A phenylalanine near the N terminus stood out in the binding site of the target, an HPt domain-containing protein from Nitrososphaerota.

Target sequence: MSEEFLRVAKKEVSDDISAIGNLLKTCSTDSDVQKTASEIEKHIHKIKGLAPMMGQVEIGEVAALLDTLLKLVVSGRKIDGIYETLCSSFDTMDKKINGLDSDMLSLRSQILQVHKSVLQ

Starting minibinder, 93 residues: SKEDKIYKKVLGQIKEFKEFLSDQFNSVAGKPNPTVDEAQDVAENLERLAKVIMKVANEMLSKKRQKIVKKKLKKLIKKFKKLLKKLIKKILN

Predicted complex (target, then binder):
């Protein structure tokens, strides 16, 4: 993997993470997420596809779980705790992409536990 | 030259990209019950990766070499889209 490719891919993933953060600033409840879910899902879907290709397997795995949840919200499902999950995921992914101390495995486990009834 | 080294890296990246997409395609095609969504995810990755490689080429290479890279990516995209179309058709039958 070339350094030039990794630099461009990192910027794209980082921009998508930042866009999610900006969208979440307009939210404060699970209900607010319902209105914004389609826009958030578009960015999550991009991260899901690109992050593994730049070696960010953990970000990709979390993005896949969030994409599943957000598709359900877009379809009309109400998911308790979705706002807190998105905020925790944004914070952790943002730290990870910037090389800061982050616990992506704990985040993944928490998402699976909190949303067990819809993620099986 | 410096541009020559980067050009070789971009061409090498296209080769790695082809291998990666072949692996993704074969993984979906080899499933007992592949879905149209899984096949479409491969198509989206194809387009996204091609755009990233083209961004590197646009930033770092001459216009002449940008055209060569674009042509190589278009051929690769066309080849994989034909394969994905056949796979989706098989899934729907």
């Amino acid at each position: 993997m070339s350094e030039e490719f990794l630099r461009v891919a990192k910027k794209e993933v980082s921009d998508d993470i930042s866009a999610i953060g900006n969208l979440l600033k307009t939210c404060s409840t699970d209900s607010d997420v319902q209105k914004t879910a389609s826009e958030i899902e578009k960015h999550i879907h991009k991260i899901k596809g690109l992050a593994p290709m730049m070696g960010q397997v953990e970000i990709g795995e979390v993005a896949a779980l969030l994409d599943t949840l957000l598709k359900l919200v877009v379809s009309g499902r109400k998911i308790d705790g979705i706002y807190e999950t998105l905020c925790s995921s944004f914070d952790t992914m943002d730290k990870k992409i910037n090389g800061l101390d982050s616990d992506m495995l704990s985040l993944r486990s928490q998402i699976l536990q909190v949303h067990k009834s819809v993620l099986q | 030259s410096k541009e020559d080294k980067i050009y070789k890296k971009v061409l090498g990246q296209i080769k790695e990209f082809k291998e990666f997409l072949s692996d993704q395609f074969n993984s979906v095609a080899g499933k007992p019950n592949p879905t149209v969504d899984e096949a479409q995810d491969v198509a989206e990755n194809l387009e996204r990766l091609a755009k990233v490689i083209m961004k590197v080429a646009n930033e770092m290479l001459s216009k002449k070499r940008q055209k060569i890279v674009k042509k190589k990516l278009k051929k690769l995209i066309k080849k994989f889209k034909k394969l994905l179309k056949k796979l989706i058709k098989k899934i729907l039958n």

That residue, target F5, was contacted by Q13 on binder helix 1 and by L49, V52 and I53 on binder helix 2. Each variant was made from the best binder so far, the incumbent, and compared with it. Nothing was measured experimentally; all structures and effects on binding were computed.

## Variant 1: Q13W

Q13W was predicted to bind more loosely than the starting design. Binder Q13 had hydrogen-bonded to the backbone of target S2 and rested against F5. With tryptophan, no reliable complex was obtained, perhaps because the indole was too bulky for this spot.

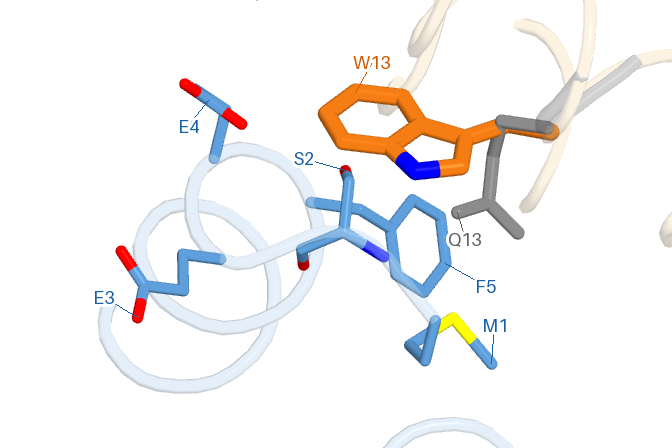
Q13W overlaid on the earlier pose, with the old side chain in gray, the new one in orange and target M1, S2, E3, E4 and F5 in blue. Throughout, dashed lines are the polar contacts of just the one model drawn; some don't hold up in repeat predictions, and the text doesn't count them.

## Variant 2: E16H/V52A

E16H/V52A weakened predicted binding. Binder E16, on helix 1, had only grazed target M1, whereas V52 had nestled among target F5, V8 and L50. The variant could not be placed with confidence. Lost hydrophobic packing was a plausible cause, but neither mutation was tested alone.

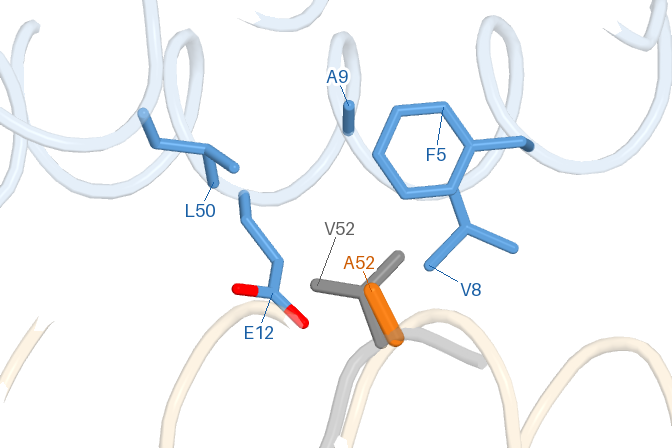
V52A with target F5, V8, A9, E12 and L50.

## Variant 3: I53Y

I53Y made the modelled binder less sticky. Binder I53 had lain against target F5, and the tyrosine variant had no well-defined binding mode. A larger ring with a polar tip may have fitted poorly beside the phenylalanine.

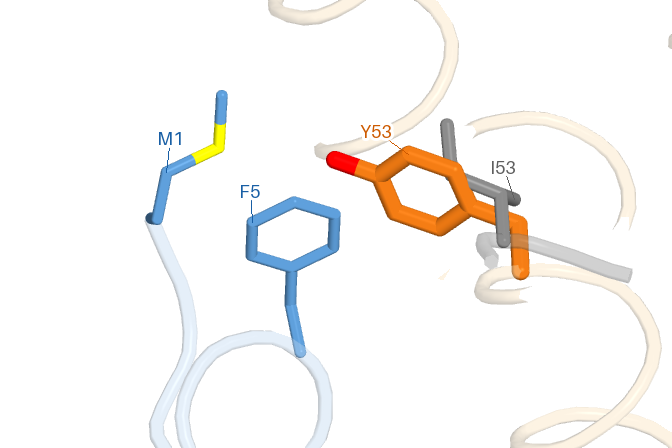
I53Y with target M1 and F5.

## Variant 4: Q13D

Q13D was predicted to bind far more tightly and became the incumbent. Aspartate kept the hydrogen bond to the backbone of target S2, added another to that serine, and packed against M1 and S2. Binder E16 also gained packing and a backbone hydrogen bond with target M1, while binder N45 reached target G49. The short carboxylate probably suited the hydrogen-bond donors at the start of the target's first helix.

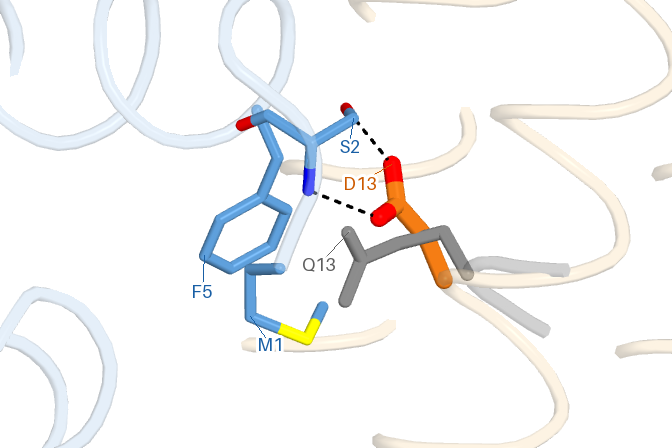
Q13D with target M1, S2 and F5.

## Variant 5: E16M

E16M left computed binding essentially unchanged and was not retained. Methionine still touched target M1 but could not preserve the hydrogen bond to its backbone. Either that bond mattered little, or a new one between binder D41 and target H45 offset it.

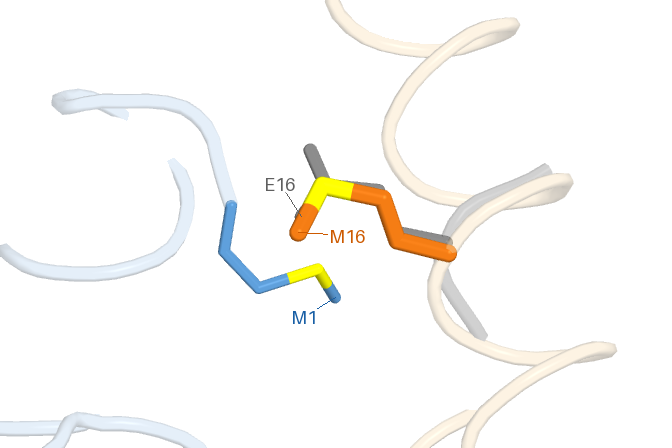
E16M with target M1.

## Variant 6: E16I

E16I rendered the binder no more or less sticky in the prediction and was set aside. As with methionine, packing against target M1 survived, the backbone bond disappeared, and binder D41 bonded to target H45. Side-chain branching seemed unimportant here.

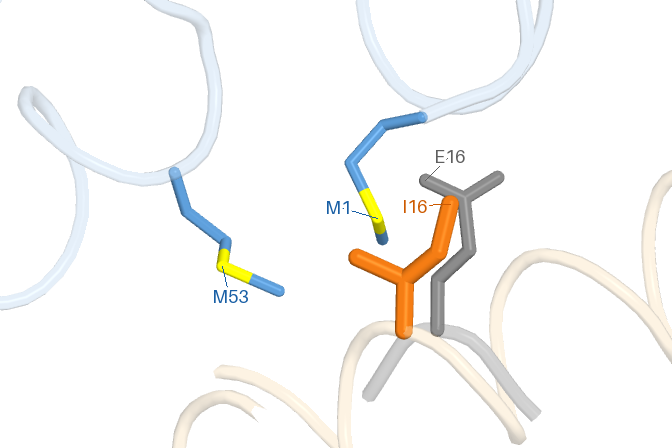
E16I with target M1 and M53.

## Variant 7: E16A/F20R

E16A/F20R was predicted to be on par with the incumbent, which stayed. Even alanine contacted target M1, and arginine took over the contact of helix 1 residue F20 with target M53, presumably through its aliphatic stem. Binder K9 lost a salt bridge to target E3, and binder E44 its packing against target H45, without evident net cost.

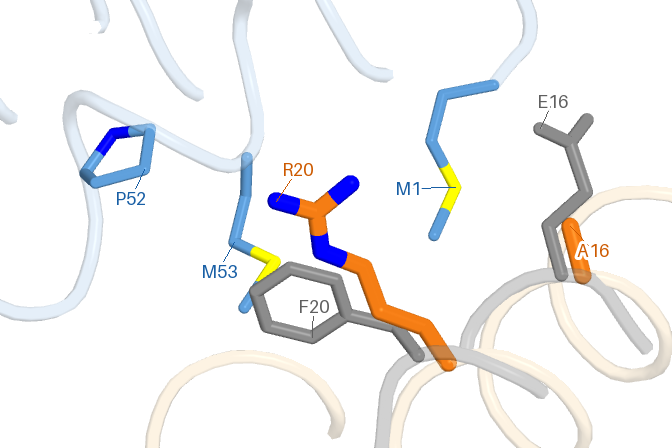
E16A/F20R with target M1, P52 and M53.

## Variant 8: K55L

K55L had little effect on modelled binding and was not kept. On helix 2, K55 had leaned on target V8 and formed a salt bridge with target E12. Leucine touched both without pairing charges, and binder R48 lost its own bridge to E12. These ion pairs apparently offered little advantage over packing.

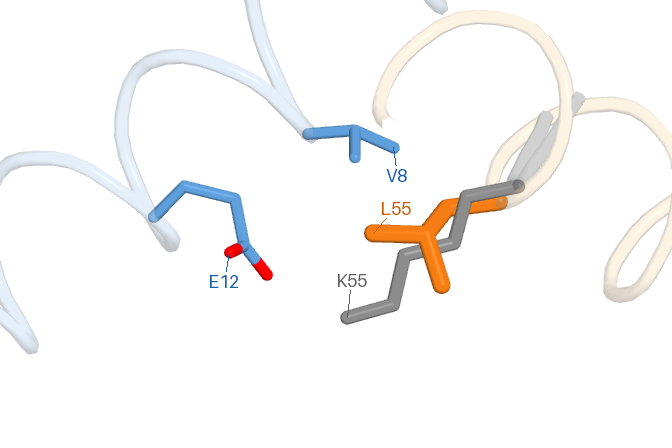
K55L with target V8 and E12.

## Variant 9: E59S

E59S left the binder about as sticky in the model, so the incumbent stood. Serine gave up the salt bridge from helix 2 to target R7 and found no stable contact. Binder F20 gained target P52, while binder E44 ceased packing against target H45. The bridge seemed dispensable, as surface ion pairs often are.

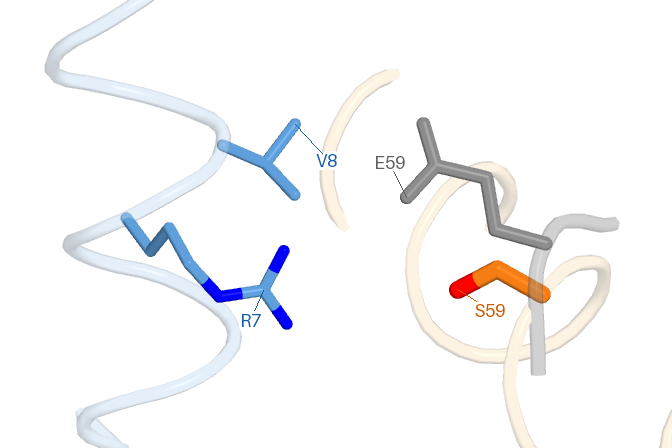
E59S with target R7 and V8.

## Variant 10: L49G

L49G gave a tighter predicted binder and was carried forward. In the incumbent, L49 had packed against target M53; glycine only brushed F5 and M53. However, binder F17 and N45 now reached M53, and binder D41 hydrogen-bonded to target H45. Binder K9 lost its bridge to target E3, and binder E44 its packing against H45. Removing the leucine may have let neighbouring side chains settle closer, outweighing glycine's usual cost in a helix.

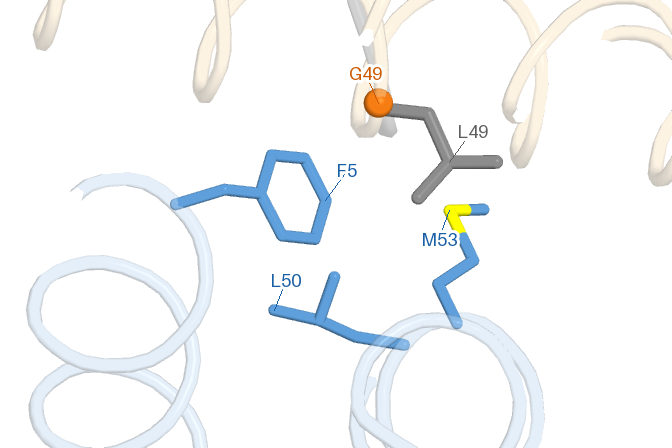
L49G with target F5, L50 and M53.

## Variant 11: V56H

V56H greatly weakened computed binding. Valine on helix 2 had contacted target E4 and V8, but histidine retained only E4. Helix 1 suffered too: binder K9 lost target S2 and a salt bridge to E4, and binder D13 lost target F5. The larger, polar ring probably disturbed the fit across this end of the interface.

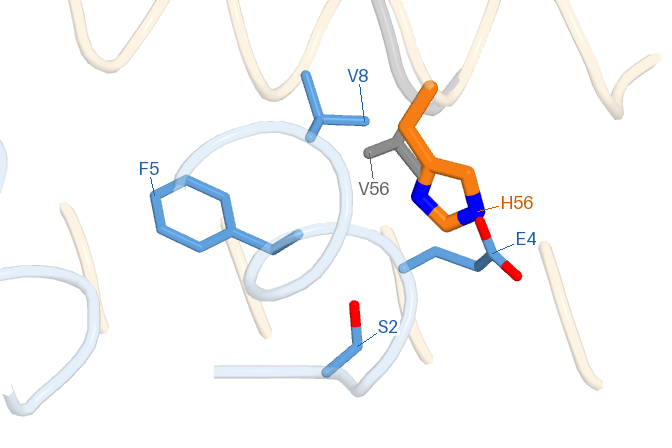
V56H with target S2, E4, F5 and V8.

## Variant 12: K55F

K55F made no appreciable difference to predicted stickiness and was not adopted. In this incumbent, binder K55 simply lay against target V8, and phenylalanine did the same. The aromatic ring found no additional partner.

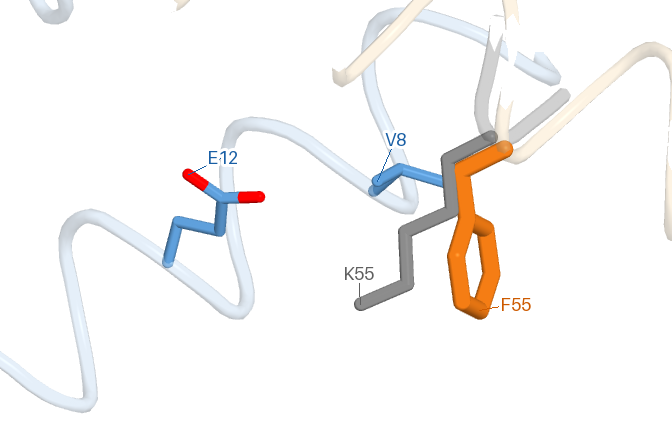
K55F with target V8 and E12.

## Variant 13: D13A

D13A was predicted to bind far more loosely than the incumbent. Binder D13 had touched target M1, S2 and F5 and hydrogen-bonded to S2, including its backbone. Alanine's side chain could form no such bonds, and no credible complex emerged, supporting a role for the carboxylate as an anchor.

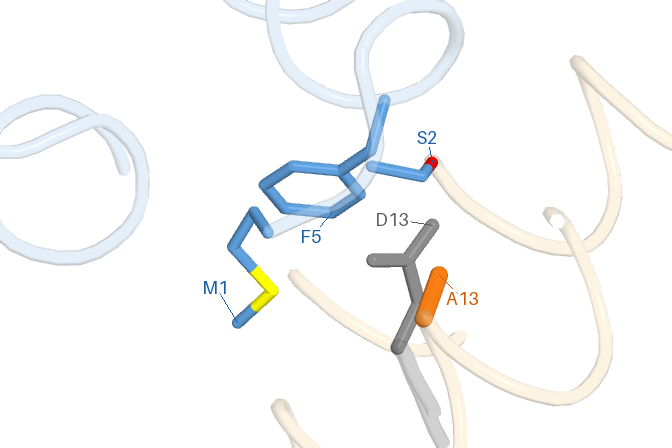
D13A with target M1, S2 and F5.

## Variant 14: E44D/R48L

E44D/R48L strengthened modelled binding, and both helix 2 mutations were kept. D44 preserved the hydrogen bond to target H45 and added packing against it. L48 retained contact with target K46 and L50 but shed arginine's salt bridges to target E12 and D16 and its bond to the K46 backbone. Binder D41 also lost its bond to H45, and binder V52 its contact with L50. Shorter side chains may have packed with less loss of flexibility, although their separate contributions were unresolved.

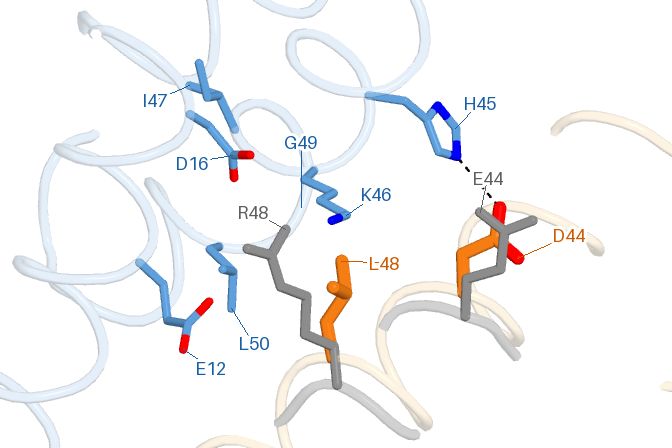
E44D/R48L with target E12, D16, H45, K46, I47, G49 and L50.

## Variant 15: N45D

N45D left the binder's expected stickiness much the same and was dropped. On helix 2, N45 had touched target G49 and M53. Aspartate kept only M53, while binder L48 picked up G49, possibly compensating.

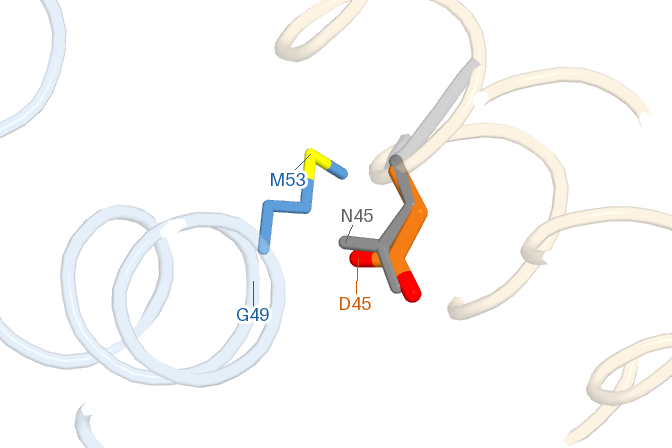
N45D with target G49 and M53.

## Variant 16: F17L/V56I

F17L/V56I was computed to bind comparably to the incumbent and did not replace it. Leucine on helix 1 maintained contact with target M53. Isoleucine added target F5 to the contacts with E4 and V8, while binder V52 lost target A9. Together, these conservative exchanges appeared to redistribute packing without improving it.

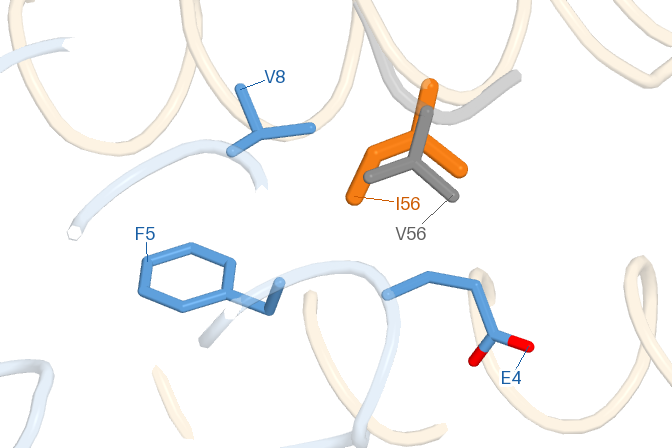
V56I with target E4, F5 and V8.

## Final design and site preferences

The best design was variant 14, carrying Q13D/E44D/R48L/L49G. It was predicted to bind far better than the start, through a confidently modelled interface.

Final sequence: SKEDKIYKKVLGDIKEFKEFLSDQFNSVAGKPNPTVDEAQDVADNLELGAKVIMKVANEMLSKKRQKIVKKKLKKLIKKFKKLLKKLIKKILN

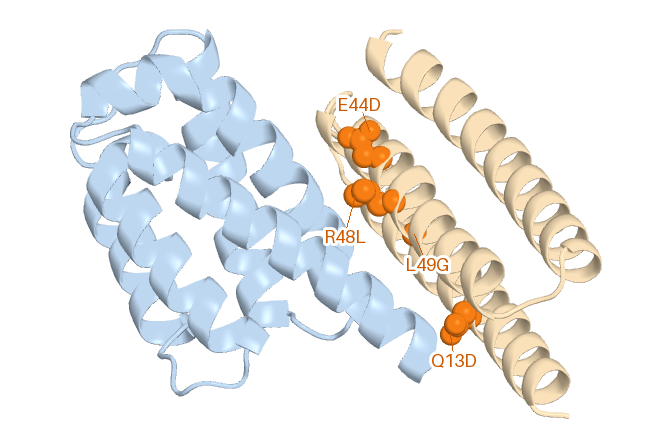
The final complex, with the target in pale blue, the binder in pale orange and side chains that differed from the start as orange spheres.

The predictions most clearly favored aspartate at binder position 13, hydrogen-bonded to target S2; glutamine, alanine and tryptophan all fared worse. They also favored medium-sized aliphatic residues at binder positions 52, 53 and 56, covering target F5 and V8. Glycine was preferred to leucine at position 49, with binder F17, F20 and N45 gathered around target M53. Binder D44 and L48 were favored as a pair, one hydrogen-bonding to target H45 and the other packing against target K46 and L50.

Binder positions 16, 45, 55 and 59 tolerated the substitutions tried, and several salt bridges appeared expendable, although the one from binder D41 to target K48 was never probed. The changes to avoid, according to the predictions, were removing the carboxylate at 13, placing tyrosine at 53 or histidine at 56, and possibly shortening V52, which was tried only alongside E16H.